A cysteine near the start of a helix marks the site examined here on Prp, a ribosomal processing cysteine protease from a Bacillota bacterium. The binder is a 116-residue nanobody. All structures and effects on binding come from computational prediction, and none has been measured.

Target sequence: MIEIKVKRDNKGNPVNIEIQGHALFAPHGNDIVCAAVSVLTQTIIFALEDLVGLKLPVKMEEGYLLIAPPAKMGKEQEEKCHLLLETMLLGLEETAKAYPRYILFKD

Starting nanobody: QVQLQESGGGLVQAGGSLRLSCVASGRILLAYIMVWFRQAPGKERKFVAAILFFFIDYAESVKGRFTISRDNAKNTVHLQMNSLKPEDTAVYYCHSYDAFSGEEYWGKGTQVTVSS

Folding the sequences together gives this model.
Amino acid sequence: MIEIKVKRDNKGNPVNIEIQGHALFAPHGNDIVCAAVSVLTQTIIFALEDLVGLKLPVKMEEGYLLIAPPAKMGKEQEEKCHLLLETMLLGLEETAKAYPRYILFKD
Amino acid sequence: QVQLQESGGGLVQAGGSLRLSCVASGRILLAYIMVWFRQAPGKERKFVAAILFFFIDYAESVKGRFTISRDNAKNTVHLQMNSLKPEDTAVYYCHSYDAFSGEEYWGKGTQVTVSS
Repeated sequence: MIEIKVKRDNKGNPVNIEIQGHALFAPHGNDIVCAAVSVLTQTIIFALEDLVGLKLPVKMEEGYLLIAPPAKMGKEQEEKCHLLLETMLLGLEETAKAYPRYILFKD
Repeated sequence: QVQLQESGGGLVQAGGSLRLSCVASGRILLAYIMVWFRQAPGKERKFVAAILFFFIDYAESVKGRFTISRDNAKNTVHLQMNSLKPEDTAVYYCHSYDAFSGEEYWGKGTQVTVSS
């Protein structure tokens, strides 16, 4: 089971995105879902760094990923960062709808 | 086309440590699961550890003793093996697996021998 927890500010913008994952070699389907999550999250991290010029404070441990926007951003960078993070969350939400036994969004 | 080359094997006393490396020559995609397997003489290949981005898995027999890690800049996967036991003696294989396409590649293996 992959668990996703999103914390938002009073404007509704994501300020913390935590993703925790299970073993890769569970039944067929866990590896595919882990690969989808990996591609979605890494692509957005690359886009923020390479296309927007933001260096995200990403915390990564075994089975754990935390993505948070930087505290200071230019106004245009902030708008792009929020769009990209919402795009990532949209992809993760749609994946969770398709594979509800593998991905759960938590409060 | 991906080619995998292991290194770091050798002879070590029980309780010792070895660090295996697997260098990939070719494109390893974001969706590729990198895996270590091992095969003792006359036995089937057995799973040791796997890594995909932050997702990591270990065989129960090596948890707490072995650590898998990935250096994307060098296109390299490592297996740090601590507190080695004679039953860890095997040829260790690096394996690359694409969960979407089913494409897989194998290295030639590196021998690890743990003497008692």

Both chains are numbered sequentially, without an antibody numbering scheme. The target's cysteine is C34, and its helix continues through S38, Q42 and F46. Beside it lie a loop from G21 to A26 and the strands bearing I2, I19, M60 and L65. In the starting model, the nanobody's CDR2 lays L52, F53, F54 and F55 across this surface, while L30 of CDR1 and F100 of CDR3 meet opposite ends of the helix. Each variant is compared with its parent, the best design up to that point.

## Variant 1: F54I

F54I in CDR2 increases predicted affinity. Like the phenylalanine, isoleucine touches target I19, M60, G63, Y64 and L65 and makes a backbone hydrogen bond with G63. Its neighbour F53 gains a contact with target T41. The smaller, β-branched side chain may fit this hydrophobic patch more comfortably and favor an extended backbone. F54I is carried forward.

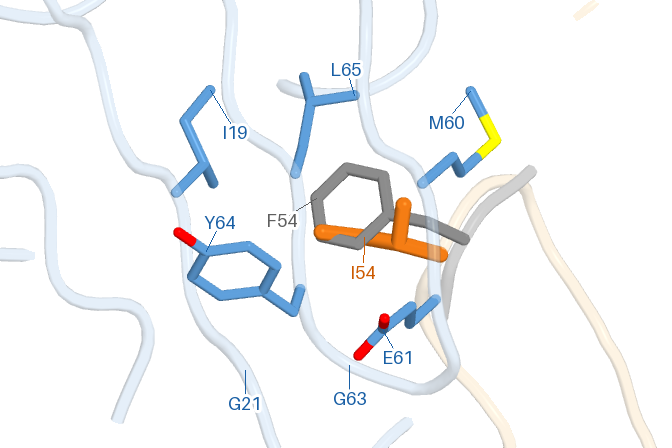
F54I among target I19, M60, G63 and L65, with the old side chain in gray, the new one in orange and target residues in blue. The close-ups each come from a single predicted structure, whose polar contacts are dashed; the text follows the consensus of the predictions, so the two can differ.

## Variant 2: A31V/A50S/F53Y

With A31V/A50S/F53Y, predicted binding is much weaker, and the model cannot place the nanobody reliably. In the parent, A31 grazes target A35 and V39, A50 rests against target F25, and F53 lies between the target's helix and M60. Added bulk at 31 or either new hydroxyl could disturb these snug contacts, but the effects cannot be separated.

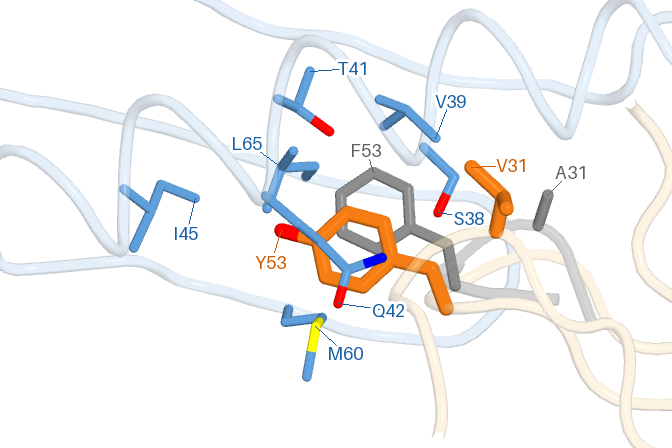
F53Y and A31V, shown with target S38, V39, T41, Q42 and M60.

## Variant 3: D57E

D57E leaves predicted affinity essentially unchanged. Glutamate preserves the hydrogen bonds from this CDR2 position to the backbone of target L24 and F25, although it loses close packing with A23 and L24. Either carboxylate apparently reaches the loop's backbone. The parent keeps D57.

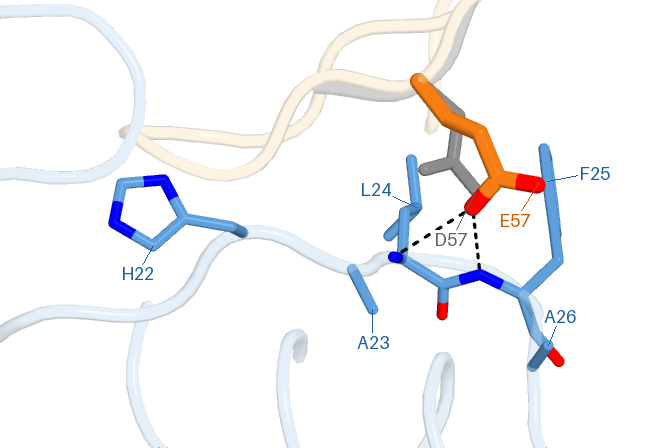
D57E beside target A23, L24 and F25.

## Variant 4: A31F/A50E

The modelled interaction gets much weaker with A31F/A50E. Binder F31 reaches target V39, while E50 leaves target F25 for H28 and a hydrogen bond to the G29 backbone. The nanobody shifts, so that its I33 loses target L24 and F25 and its L30 loses V39. The new contacts seem poor compensation for the displaced hydrophobic ones, and the pair is discarded.

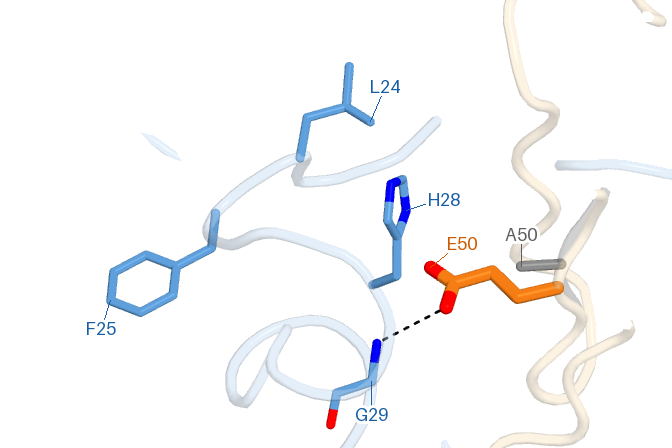
A50E with target L24, F25, H28 and G29.

## Variant 5: I54Y

I54Y sharply decreases predicted affinity, leaving no dependable model of the complex. The parent's isoleucine nestles against target I19, M60 and L65. Because phenylalanine is accommodated here in the starting design, the likely problem is tyrosine's hydroxyl, which adds length and needs a polar partner in a largely nonpolar recess.

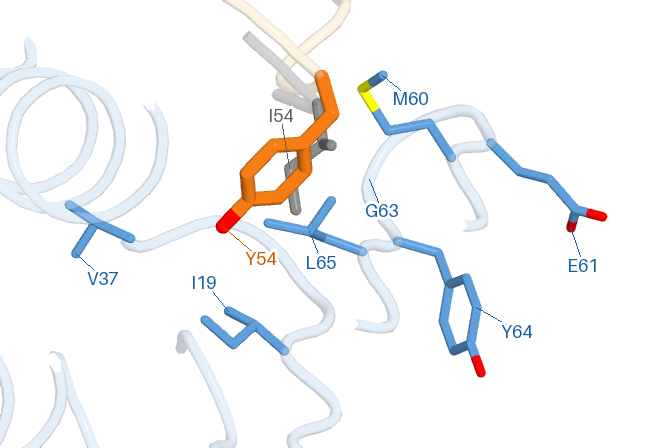
I54Y with target I19, M60, G63 and L65.

## Variant 6: I56D/Y58L/F100W

Predicted binding is weaker for I56D/Y58L/F100W. Binder D56 still touches target E62 but brings a like charge to it, and L58 loses the tyrosine's marginal contact with that residue. In CDR3, W100 extends the phenylalanine's contacts from target I32 and A35 to A36 and V39, and hydrogen-bonds to the I32 backbone. Repulsion may outweigh these gains, though no substitution is tested alone. None is kept.

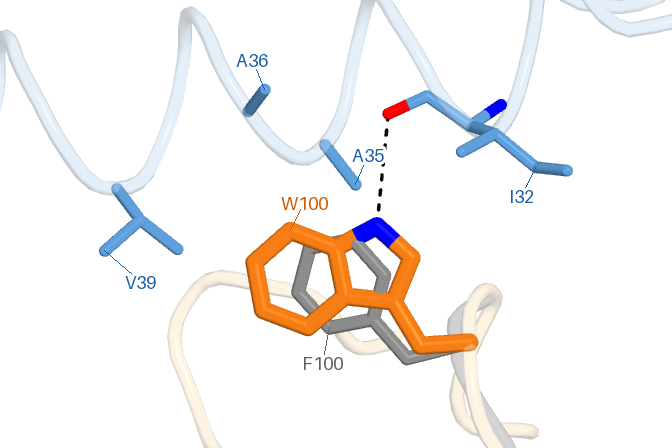
F100W against target I32, A35, A36 and V39.

## Variant 7: L52W/F53N

L52W/F53N makes the modelled interaction far weaker, and no binding orientation is convincing. The parent's L52 fits among target L24, C34, A35 and S38, with F53 covering the adjacent surface toward M60 and L65. Tryptophan may crowd the first space while asparagine underfills the second.

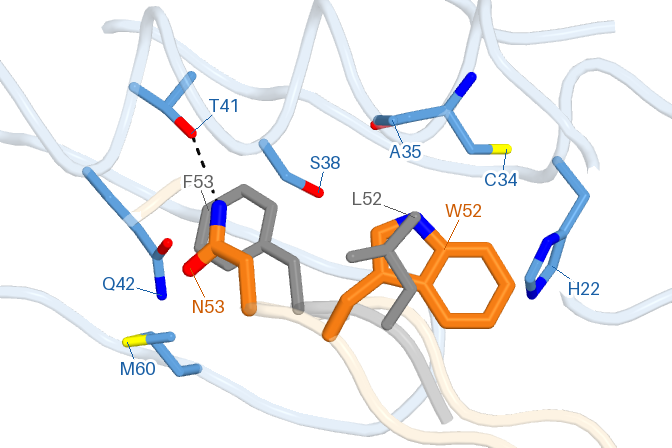
F53N and L52W near target C34, A35, S38, Q42 and M60.

## Variant 8: F53Y/Y58D/Y97L

For F53Y/Y58D/Y97L, predicted affinity decreases greatly. Binder Y53 keeps the phenylalanine's partners, but D58 and L97 lose faint contacts with target E62 and D31, respectively. Elsewhere, binder D57 loses its hydrogen bonds to the target's L24 and F25 backbone, and binder I33 separates from L24. A loosened hold on that loop may explain the decline. Both variants containing F53Y fare badly, but neither isolates it.

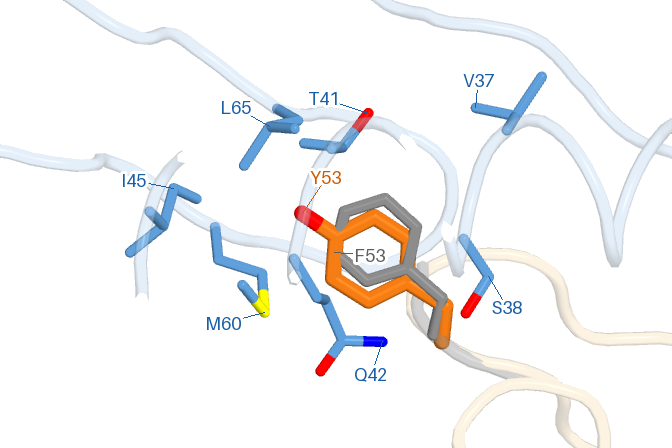
F53Y with target S38, T41, Q42, M60 and L65.

## Variant 9: I54R

Predicted binding is far weaker with I54R, and the nanobody's placement becomes uncertain. Arginine puts a long, charged side chain where isoleucine meets target I19, M60 and L65. Together with the tyrosine result, this suggests that the recess accepts hydrocarbon much more readily than polar groups.

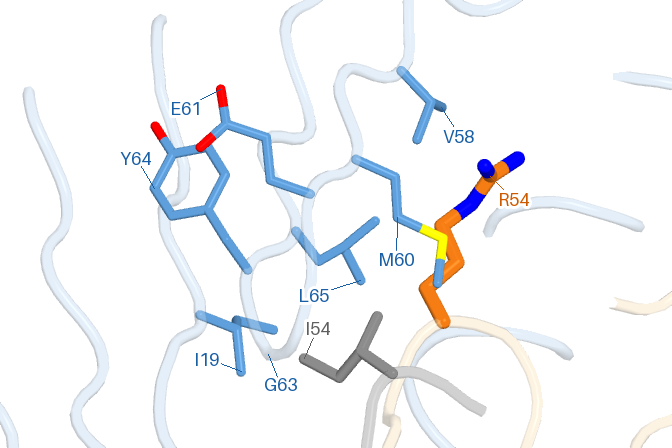
I54R with target I19, M60, E61 and L65.

## Variant 10: A31F/F55V/F100I

A31F/F55V/F100I greatly decreases predicted affinity and yields no trustworthy complex. In the parent, F55 reaches past target C34 to I2, G21, L24 and V37, a space valine probably cannot fill. The variant also enlarges binder position 31 beside the helix and removes the ring facing target I32 and A35, so the cause remains unassigned.

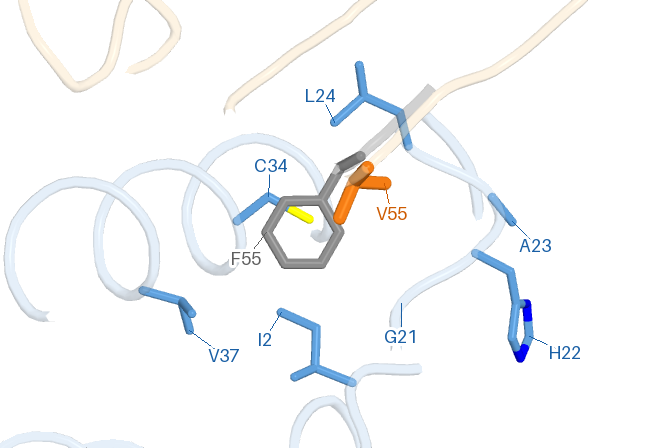
F55V with target I2, G21, L24, C34 and V37.

## Variant 11: L30F/I33V/A99P

With L30F/I33V/A99P, the modelled interaction gets stronger. In CDR1, F30 retains the backbone hydrogen bond to target S38 and contacts with V39 and Q42, and touches T43 in place of F46. Binder V33 keeps target F25 but gives up L24. In CDR3, P99 turns alanine's glancing contacts with target D31, I32 and A35 into close ones, and F100 gains target A36.

Fuller coverage of the helix, perhaps with proline stiffening CDR3, could account for the gain, though individual contributions are unknown. All three substitutions enter the parent.

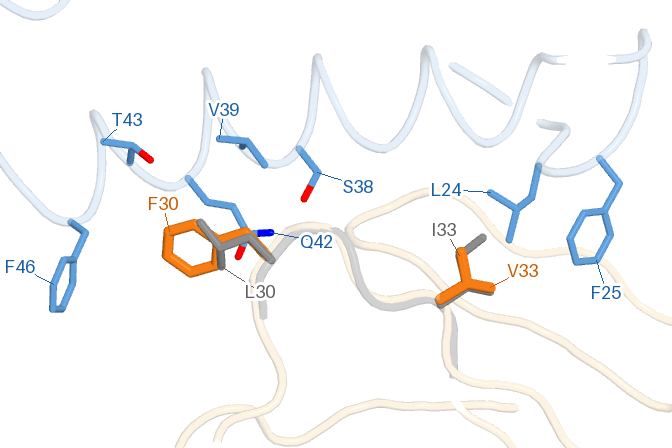
L30F and I33V with target L24, F25, V39, Q42, T43 and F46.

## Variant 12: F55T

F55T makes predicted binding much weaker. Threonine touches target A23, L24 and C34 but no longer reaches I2, G21 or V37. Binder L52 also loses target S38, and Y97 loses F25, while F30 trades T43 for F46. The short, polar side chain probably leaves the depth of the pocket empty.

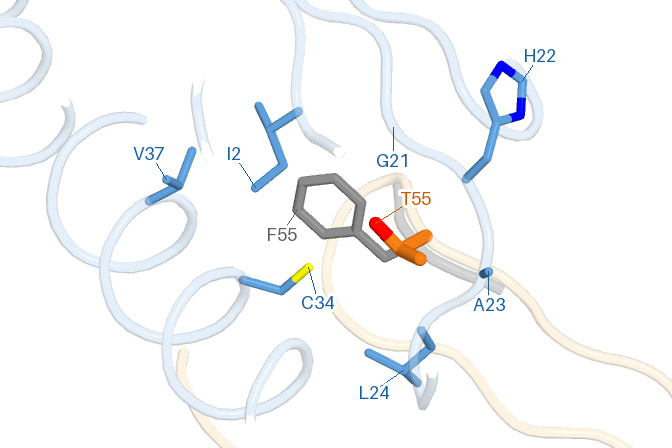
F55T with target I2, A23, L24, C34 and V37.

## Variant 13: I54R/F55M/D57N

Predicted affinity decreases steeply for I54R/F55M/D57N, with no reliable docking. The substitutions alter the contact with target M60 and L65, the ring beside C34, and the carboxylate bonded to the L24 and F25 backbone. I54R alone has a similar effect in an earlier parent, so little can be concluded about M55 or N57.

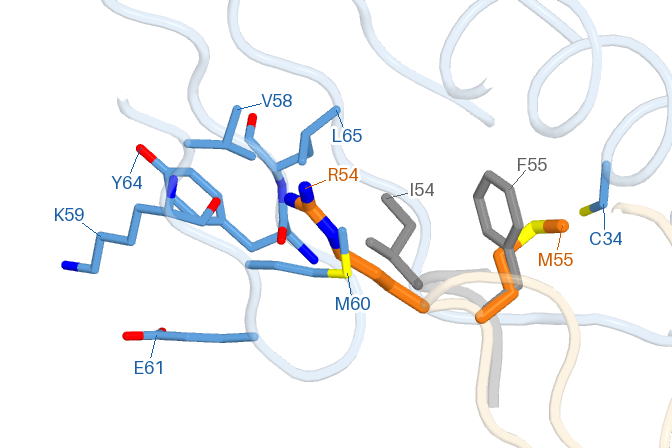
I54R and F55M, laid onto the parent's pose, with target C34, M60, E61 and L65.

## Variant 14: L52T

The modelled interaction gets far weaker with L52T, and the model settles on no credible arrangement. The parent's leucine bridges target L24 in the loop and C34, A35 and S38 in the helix. Threonine is shorter and more polar, and presumably cannot span that gap.

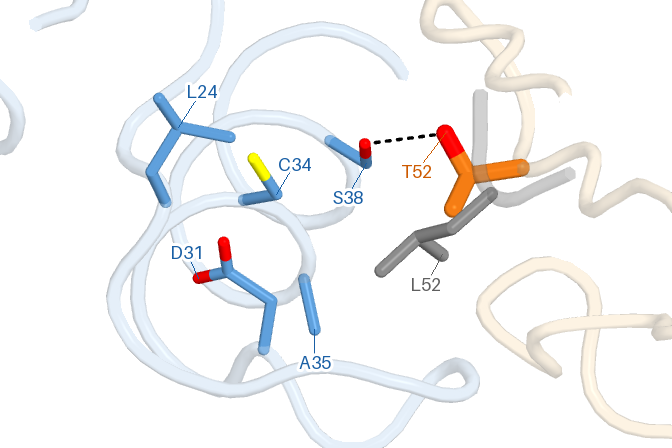
L52T between target L24, C34, A35 and S38.

## Variant 15: A31G/L52N

A31G/L52N causes a large decrease in predicted affinity, again without a well-defined complex. Glycine removes the binder's methyl group near target A35 and V39, and asparagine places an amide against target L24 and C34. The second change fits the pattern of L52T, suggesting a need for a nonpolar side chain, although added CDR1 flexibility may contribute.

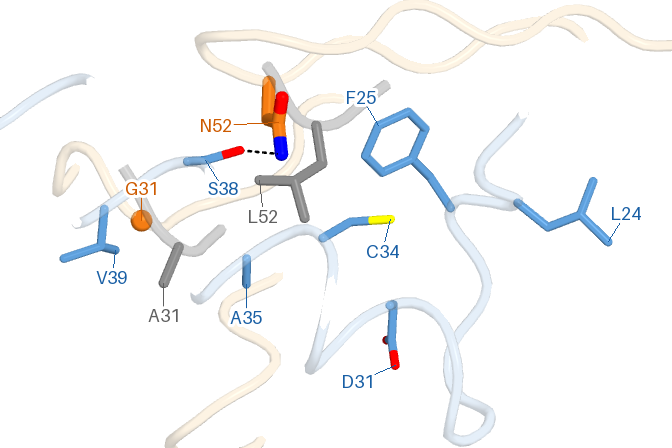
L52N and A31G with target L24, C34, A35, S38 and V39.

## Variant 16: F53N

Predicted binding is weaker with F53N. Asparagine stays against target S38 and hydrogen-bonds to it, but abandons T41, Q42, M60 and L65. Binder F30 picks up target F46. The hydrogen bond apparently does not repay the loss of the ring's broad contact. The decline is milder than for L52W/F53N in the earlier parent, hinting that tryptophan adds its own penalty there.

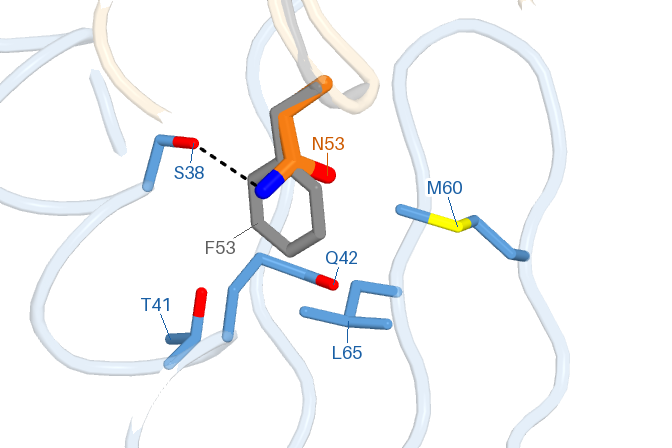
F53N with target S38, T41, Q42, M60 and L65.

## Variant 17: F55Y

F55Y strongly decreases predicted affinity. Tyrosine keeps target I2 and C34 and gains H22, but loses G21, L24 and V37. Although binder F30 adds a backbone hydrogen bond to target Q42, binder F47, L52 and F53 lose target F25, L24 and T41, respectively. The pocket seems too closely fitted for a hydroxyl, which may displace the ring and its neighbours.

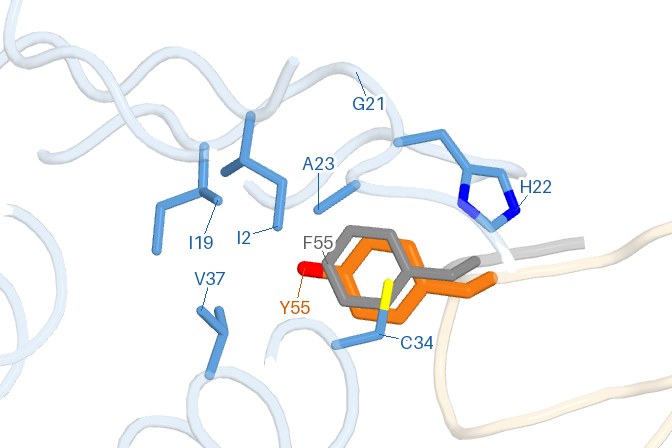
F55Y with target I2, G21, H22, C34 and V37.

## Variant 18: Y32N/D98N

Y32N/D98N makes predicted binding stronger. Neither binder position, in CDR1 and CDR3 respectively, contacts the target consistently before or after substitution, so the contacts do not explain the gain. An effect on loop conformation, or removal of a negative charge near target D31, is possible but untested. Both substitutions are kept.

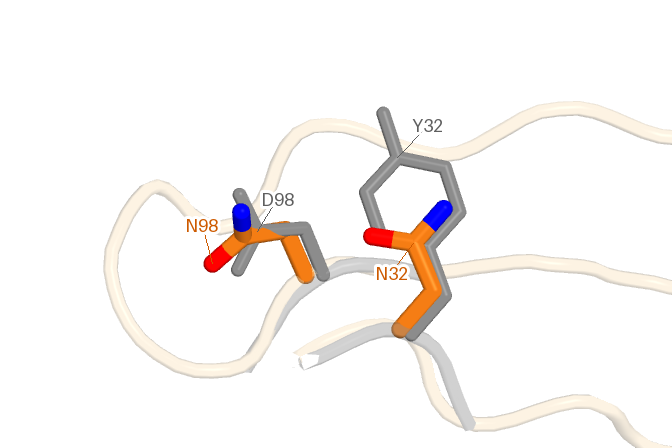
Y32N and D98N, with no target residue close enough to be drawn.

## The final design

Variant 18 is the best design overall, carrying L30F/Y32N/I33V/F54I/D98N/A99P. Its predicted binding is much stronger than that of the starting nanobody, and its interface is modelled with confidence.

Final nanobody: QVQLQESGGGLVQAGGSLRLSCVASGRILFANVMVWFRQAPGKERKFVAAILFIFIDYAESVKGRFTISRDNAKNTVHLQMNSLKPEDTAVYYCHSYNPFSGEEYWGKGTQVTVSS

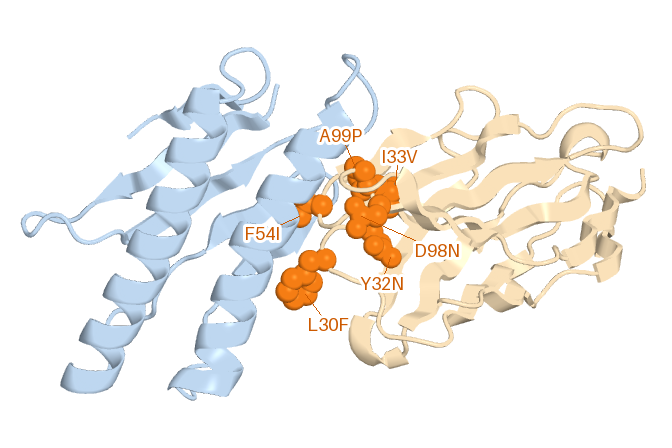
The final complex, with the target in pale blue, the binder in pale orange and side chains that differ from the start as orange spheres.

The predictions favor a closely fitted hydrophobic CDR2. Binder position 52 suits leucine, between target L24 and C34. Position 53 suits phenylalanine, spanning target S38 to M60 and L65. Position 54 prefers isoleucine to phenylalanine against target I19, M60 and L65, with its backbone bonded to G63. Position 55 favors phenylalanine, reaching target I2 and V37.

Around this core, the favored design holds the target's L24 and F25 backbone with a carboxylate at 57, where aspartate and glutamate do about equally well, and surrounds F25 with binder F47, A50 and Y97. Binder F30, P99 and F100 cover the helix, and Y97 hydrogen-bonds to target D31.

The predictions most clearly disfavor short polar residues at binder positions 52, 53 and 55, tyrosine at 54 or 55, and arginine at 54. Larger side chains at 31, polar ones at 50 and an acid at 56 beside target E62 also merit caution, though they appear only in combinations. Throughout, new hydrogen bonds do not make up for lost hydrophobic fit in the modelled interaction.